# Side-chain chemistry at a strand-and-loop site on acyl-CoA dehydrogenase

A surface that mixes hydrocarbon with charge poses an awkward problem: a binder must cover the nonpolar patches without leaving the polar groups beside them unpartnered. The site studied here, on an acyl-CoA dehydrogenase from Enterobacterales (possibly a single domain of it), was such a surface. The binder was a helical minibinder of 79 residues.

Target sequence: MKKIVLTLLLASSFTMAHAGEYVKRNGALSLLTGNGTAEFSINASHGNASGVCNMEGIAESVGAGTGQRNRWAFSDSSSACVAVISELKDGSVNVMTRSCENYCGVSAAGSMDGRYKKK

Starting binder sequence: QSSYKMSLSDFESFAKAAKSENGPRLLPLLLPDLMPLAGLDEIYEAFREEGRANGASEEEIEEVVAKMAAAYEEYEAEQ

Computed backbone of the complex, before any changes:
Amino acid sequence: MKKIVLTLLLASSFTMAHAGEYVKRNGALSLLTGNGTAEFSINASHGNASGVCNMEGIAESVGAGTGQRNRWAFSDSSSACVAVISELKDGSVNVMTRSCENYCGVSAAGSMDGRYKKK
Amino acid sequence: QSSYKMSLSDFESFAKAAKSENGPRLLPLLLPDLMPLAGLDEIYEAFREEGRANGASEEEIEEVVAKMAAAYEEYEAEQ
């Protein structure tokens, strides 16, 4: 007899991800979301030659709060860096970081934070 | 004020974060999402009310509230 191959046909639904590009003054954020995670890439500066921040990672869903469509939290496995990425109901994305200076040039610290609007 | 009611999603997010290895560092980043809606004392009380409604013990509830308050104070001092 056979096994019924439990064909949880997931191809389209589990492989479909939502990609988004977002910008703010002197910053860009990419998100690839799906299956409870957000793959993110952030590049930001304060608009001078003192350097940039570059951070990439995978954030886990922590459930949307009031006024939000989605919310994810990132905890770096190799540093004290943590971040919260929140998609708001208007489609913009807010980023808050803590202790992520290792991803930043000398005077770029803090430049990843803020509200990014969809391109 | 007791007019603010915490969503189950926010309650679960705070409770989960408080129990996680990096929770003390993450908790203060979740609170600003609620601060336009309520002051910190109202947020803490709303957490207690939701915890009681979901059958959490007073000891468990107060442990999480204490962690939230302590984490936020430390975060504020860094700013």

All structures and binding outcomes below were computed, and none was measured experimentally.

The target's strands presented A73, V82, V84 and M96 alongside the positively charged R71 and R98, with a loop running from V62 to Q68 nearby. The binder met the strands mainly with its second helix, the loop with its first, and R98 also with its fourth. Each design was made from the best one so far, the incumbent, and compared with it.

## The second helix over V84, M96 and R71

The first edit was P32->K, at a second-helix proline that rested against the target's M96. Against the incumbent, the design was predicted to be better, and it was carried forward. K32 made no steady target contact, but the binder's D33 gained a hydrogen bond to the target's S86 and packed against M96. Proline lacks a backbone amide hydrogen, so its removal may have let the helix settle and positioned D33 more favorably.

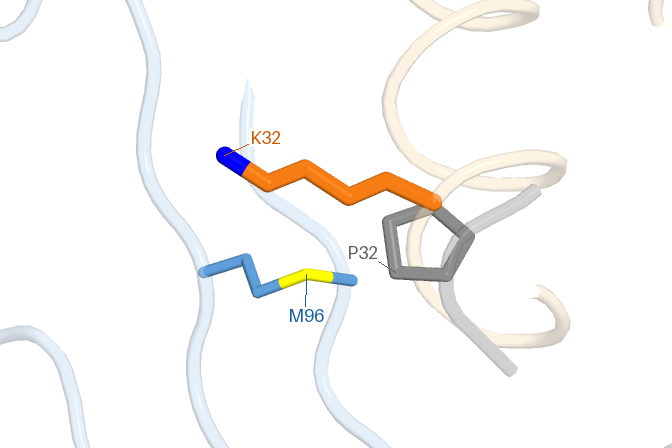
P32->K near the target's M96, with the old side chain in gray, the new one in orange and target residues in blue. The close-ups each come from a single predicted structure, whose polar contacts are dashed; only those that persist from model to model count as bonds in the text.

L30->I changed the branching of a leucine that lay against the target's R71 and V84. For this variant, binding was expected to be weaker than the incumbent's. The isoleucine only grazed those residues. Branching next to the backbone probably left less bulk where the target could meet it.

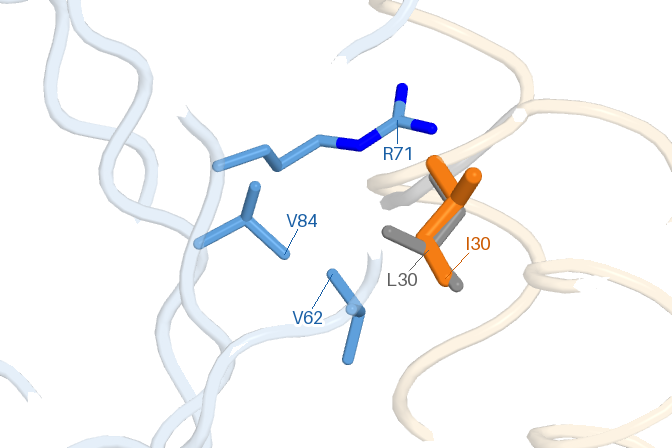
L30->I with the target's V62, R71 and V84.

L30->K gave the same position beside R71 and V84 a long, charged side chain. In its presence, predicted binding was greatly diminished. K30 was involved in a backbone hydrogen bond with the target's R71, but it no longer packed on V84 and brought its positive charge close to the arginine's. Repulsion and lost nonpolar contact likely acted together.

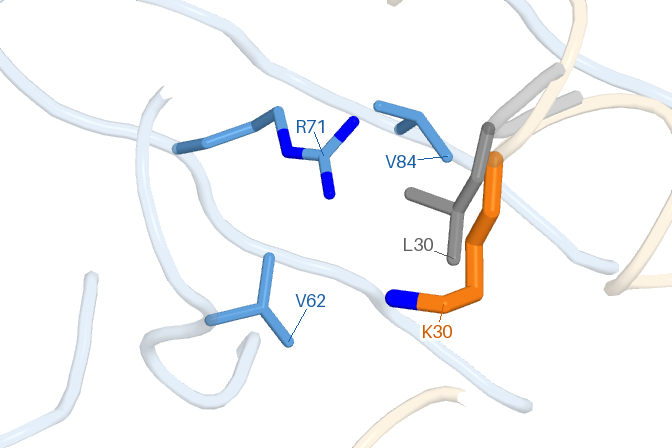
L30->K with the target's V62, R71 and V84.

D33->K reversed the charge of an aspartate that formed a salt bridge with the target's R71, hydrogen-bonded to Q68 and S86, and touched M96. Adding this edit was predicted to make binding far weaker. The model could not place the binder reliably, so no new contacts could be assigned. A cation facing R71 would plausibly turn attraction into repulsion.

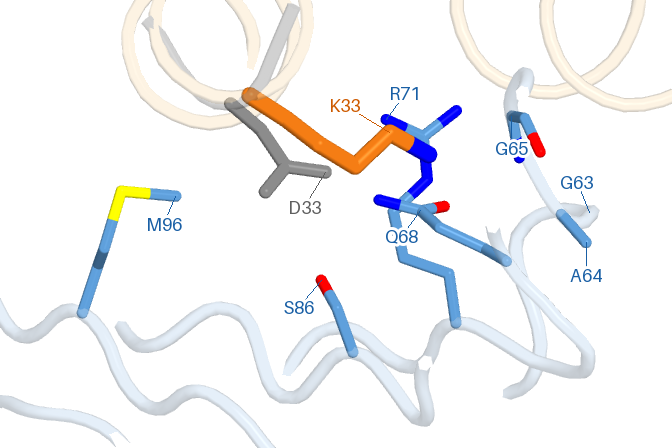
D33->K laid onto the earlier design's pose, with target residues including Q68, R71, S86 and M96.

D33->L put a nonpolar side chain of similar shape in place of that aspartate, the partner of Q68, R71 and S86. Relative to the incumbent, the computed result was far worse. The leucine lay against the target's R71 and M96, but the salt bridge and hydrogen bonds were gone. Filling the space was apparently no substitute for the carboxylate.

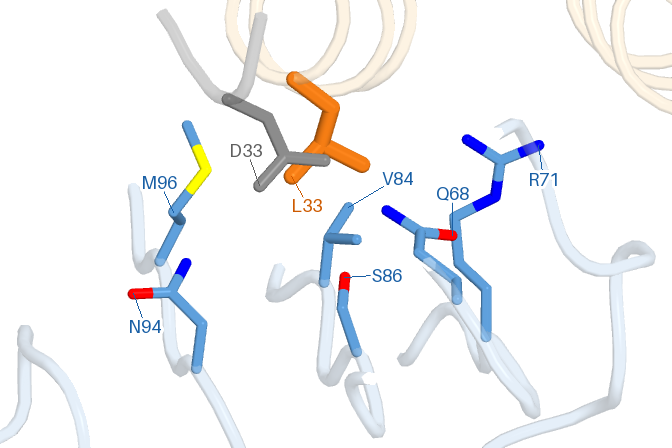
D33->L among the target's Q68, R71, S86 and M96.

## The strand face from V82 to R98

L29->F enlarged a second-helix leucine that nestled among the target's V82, A83, V84, M96 and R98. This variant was expected to bind more weakly than the incumbent. The ring reached the target's T97 but left V82 and A83, while the binder's L30 lost its packing on V84 and D33 its packing on M96. The rigid ring seemed to fit poorly enough to disturb its neighbors.

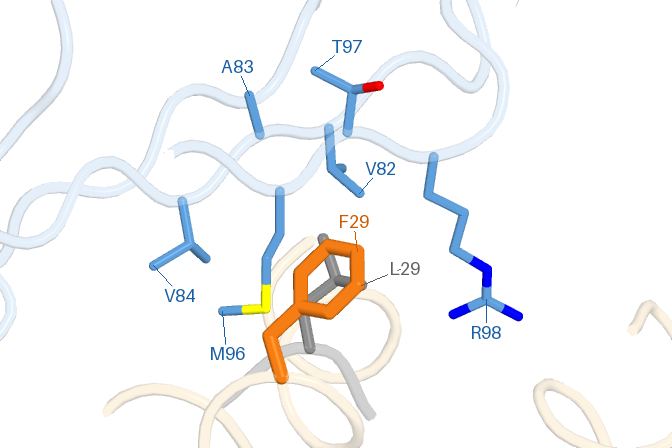
L29->F with the target's V82, A83, V84, M96, T97 and R98.

Y75->S shortened a tyrosine on the binder's fourth helix that lay against the target's R98. With this edit present, modelled binding appeared diminished. The serine hydrogen-bonded to R98, but the binder's R25 lost its backbone hydrogen bond with that residue and its packing on V82. An aromatic ring offers arginine a broad face, which may have steadied this region better than a small hydroxyl could.

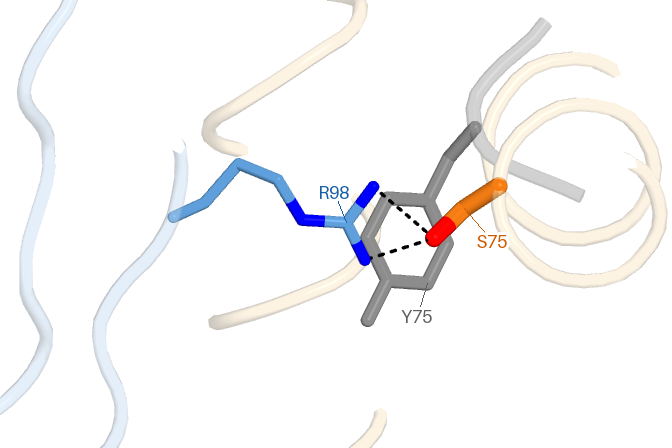
The binder's Y75->S beside the target's R98.

L29->D/Y75->F placed a charge where leucine had covered the target's V82, V84 and M96, and removed the hydroxyl from the tyrosine against R98. Adding the pair was expected to weaken binding greatly. No dependable bound arrangement emerged. Burying a carboxylate on a nonpolar patch was the likelier cause, although the edits were not tested separately.

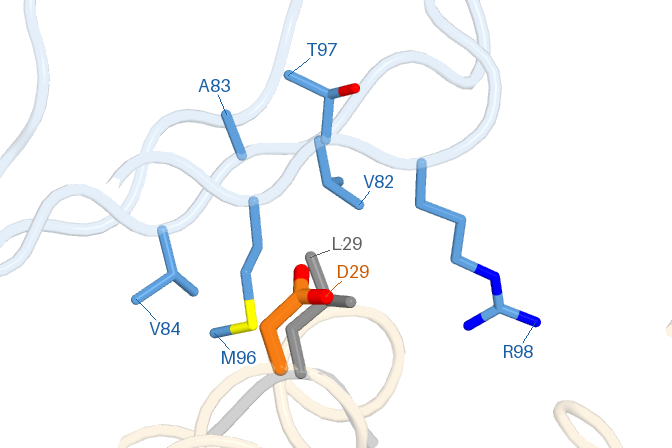
L29->D laid onto the earlier design's pose, with target residues including V82, V84, M96 and R98.

## The R71 and R98 flanks and the strands between

D33->R exchanged the aspartate paired with the target's R71, Q68 and S86 for an arginine. Compared with the incumbent, it was predicted to be far worse. As with lysine, the binder's placement was uncertain. The agreement between the two suggested that positive charge was poorly tolerated opposite R71.

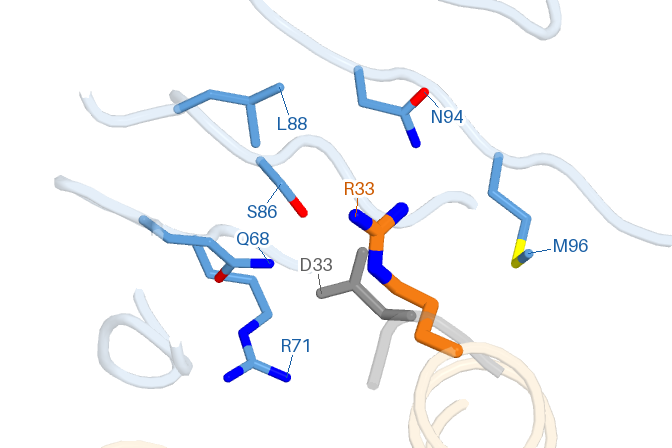
D33->R with target residues including Q68, R71, S86 and M96.

L29->Y introduced a hydroxyl-bearing ring at the leucine that spanned the target's V82, A83, V84, M96 and R98. For this variant, expected binding fell far below the incumbent's. The tyrosine kept V84, M96 and R98 but lost V82 and A83, and the binder shifted, its N22 now hydrogen-bonding to the backbone of the target's D76 and S79. The hydroxyl probably aggravated the misfit seen with phenylalanine.

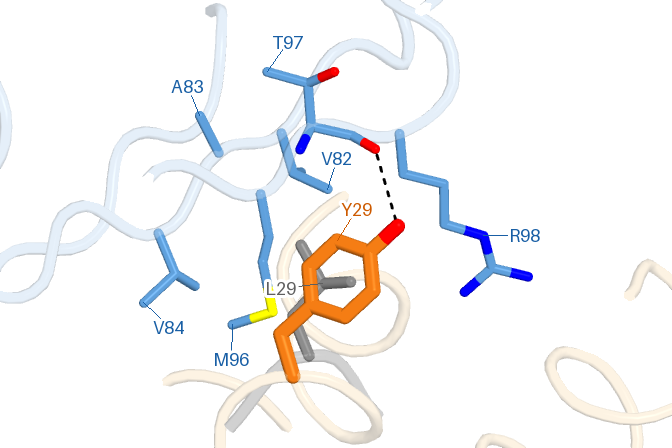
L29->Y with the target's V82, A83, V84, M96, T97 and R98.

L26->M/P28->Y altered a leucine seated on the target's A73 and V82 and a proline that only brushed R98. In the presence of both, predicted binding was much reduced. M26 kept the leucine's contacts and reached the target's S75, while Y28 still scarcely met R98. The binder's R25 lost its backbone hydrogen bond with R98, but other contacts were gained, including a salt bridge from the binder's K16 to the target's E60. The contacts did not explain so large a loss, and neither edit could be singled out.

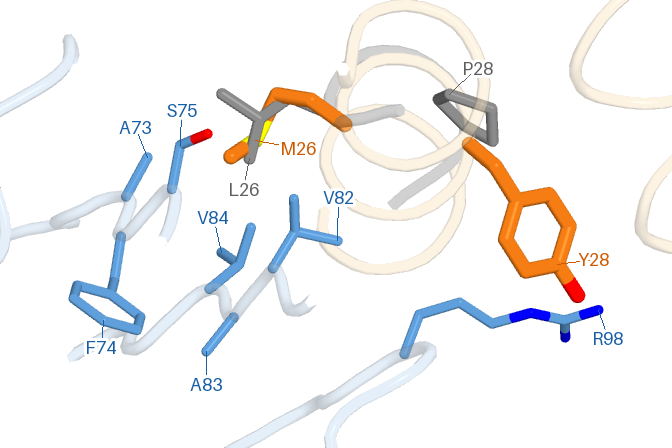
L26->M/P28->Y with target residues including A73, S75, V82 and R98.

L29->R put a positive charge in place of the leucine lying across the target's V82, V84, M96 and R98. Adding it was predicted to make binding much weaker. The model gave no trustworthy complex. Arginine would be costly to strip of water on this patch, and the target's R98 might also repel it.

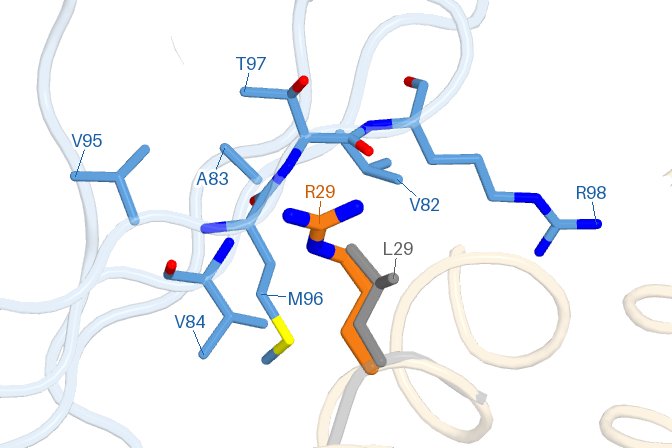
L29->R laid onto the earlier design's pose, with target residues including V82, V84, M96 and R98.

D33->Y offered a large, neutral side chain in place of the aspartate bonded to the target's Q68, R71 and S86. Set against the incumbent, its computed outcome was worse. The tyrosine packed on Q68 and retained none of the polar bonds. That packing may have offered some compensation, since the decline was smaller than with leucine or the cations.

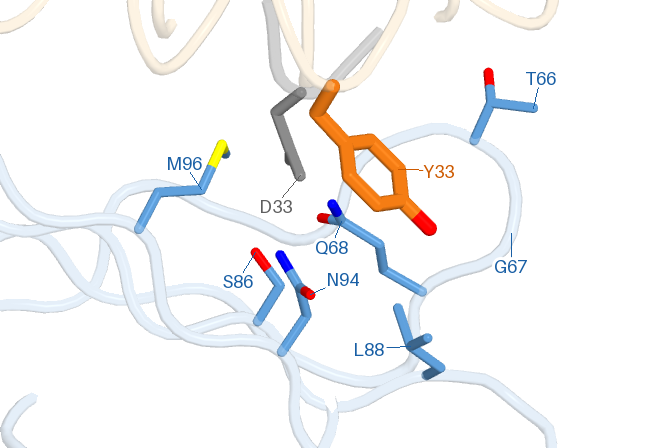
D33->Y with target residues including T66, Q68, S86 and M96.

D33->A trimmed the same partner of Q68, R71 and S86 to a methyl group. For the alanine variant, binding was expected to be far weaker than the incumbent's. Only a backbone hydrogen bond with the target's Q68 was seen at this position. Because alanine adds neither bulk nor charge, the result implied that the carboxylate itself was valuable.

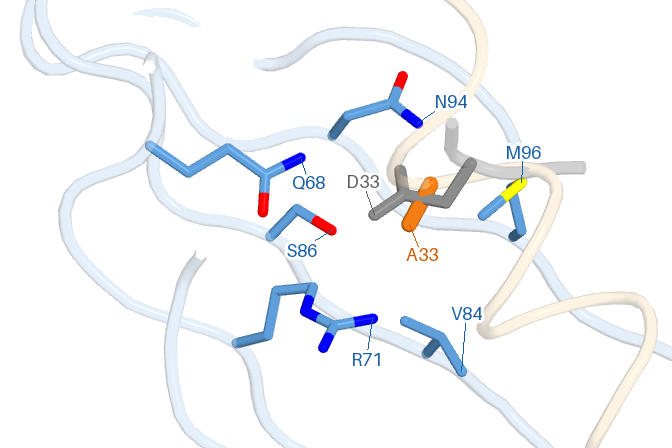
D33->A among the target's Q68, R71, S86 and M96.

## Around V62 and A73

S13->T added a methyl group to a first-helix serine that, in the incumbent, hydrogen-bonded to the target's R71. With this edit, predicted binding was enhanced, and the design became the incumbent. T13 hydrogen-bonded to the backbone of the target's V62 and also packed against that residue. Threonine probably suited the spot because it kept a hydroxyl while adding a little nonpolar surface.

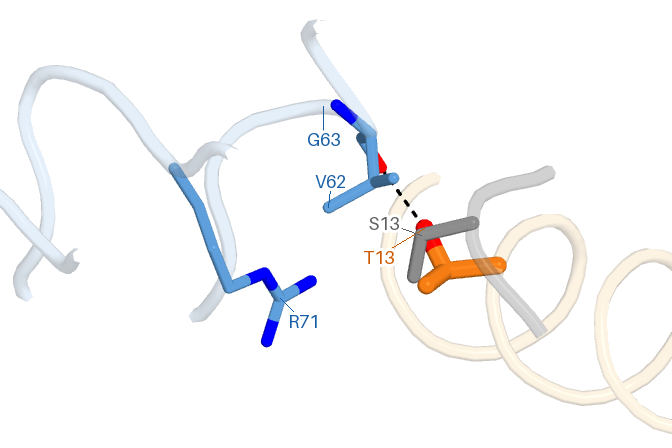
S13->T with the target's V62, G63 and R71.

L30->Y/G39->S combined an edit at a leucine then resting on the target's V84 with one at a loop glycine that had no steady target contact. Adding the pair was predicted to tighten binding, and both edits were kept. Y30 spanned the target's V84 and V62, while the binder's T13 gave up its packing on V62 and S39 still had no steady partner. The ring's longer reach was a plausible explanation, though a contribution from the serine could not be excluded.

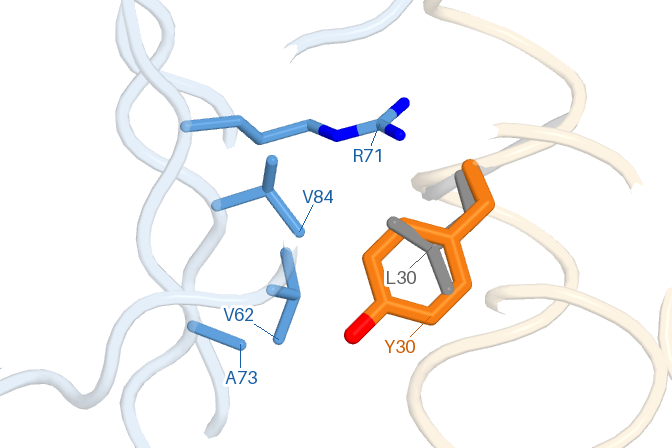
L30->Y with the target's V62, R71, A73 and V84.

Y4->L/Y30->L replaced a loop tyrosine that just grazed the target's T66 and the tyrosine spanning V62 and V84. Against the incumbent, this design was predicted to be far worse. L4 remained marginal, and L30 kept V84 and gained a backbone hydrogen bond with R71 but lost V62. The binder's S9, D10 and T13 lost their hydrogen bonds to the backbone of the target's A64, T66 and V62, although T13 found a new one to G63. This was consistent with a useful role for Y30, but the edit at position 4 prevented a clean attribution.

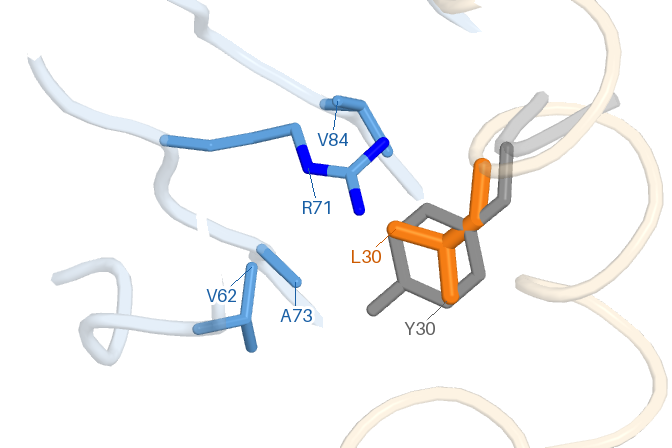
Y30->L with the target's V62, R71, A73 and V84.

L26->V shortened the leucine that covered the target's A73 and V82. For this variant, binding was expected to be weaker than the incumbent's. The valine made only glancing contact with A73, V82 and V84, and the binder's L29 lost its packing on R98. Valine was probably too short to reach the strands properly.

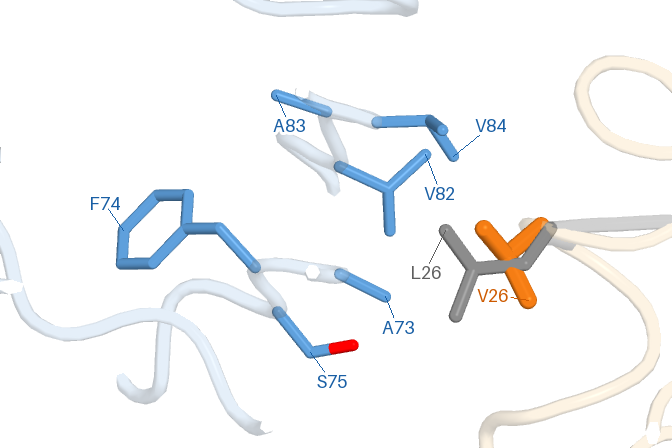
L26->V with target residues including A73, V82 and V84.

## What the site asks of a binder

The best design overall carried S13->T/L30->Y/P32->K/G39->S. It was predicted to bind far better than the starting design, with a confidently modelled interface.

Final binder sequence: QSSYKMSLSDFETFAKAAKSENGPRLLPLYLKDLMPLASLDEIYEAFREEGRANGASEEEIEEVVAKMAAAYEEYEAEQ

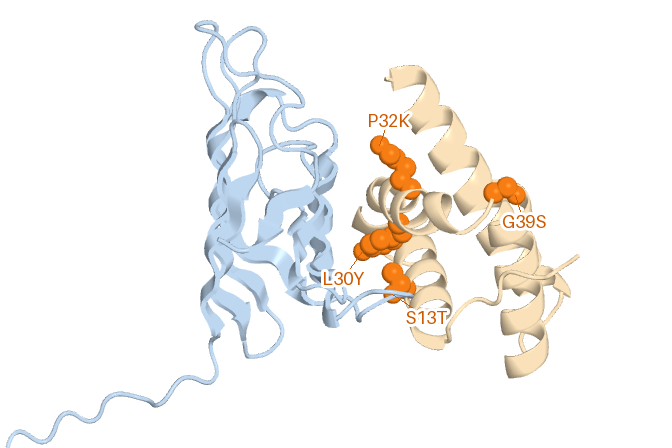
The whole final complex, with the target in pale blue, the binder in pale orange and side chains that differ from the start as orange spheres.

The predictions favored an interface carried by the binder's second helix. Position 29 did best as leucine, covering the target's V82, V84 and M96, and position 26 as leucine, long enough to reach A73 and V82. Position 33 favored aspartate, paired with the target's R71, Q68 and S86, over every replacement tried. Position 30 appeared to have room for a tyrosine bridging V62 and V84, though that edit was never isolated, and position 32 preferred lysine to proline, apparently for indirect reasons.

At the edges, the predictions favored threonine at binder position 13, beside the target's V62 and R71, and tyrosine over serine at position 75, against R98. The final model also retained the binder's S9 and D10 along the target loop, R25 against A80, R98 and S99, L37 on T66, and salt bridges from D10 to R71 and from E78 to R98, although these binder residues were never edited.

The predictions argued against positive charge near the target's R71, charge or aromatic bulk at binder position 29, the beta-branched residues tried at 26 and 30, and any loss of the carboxylate at 33.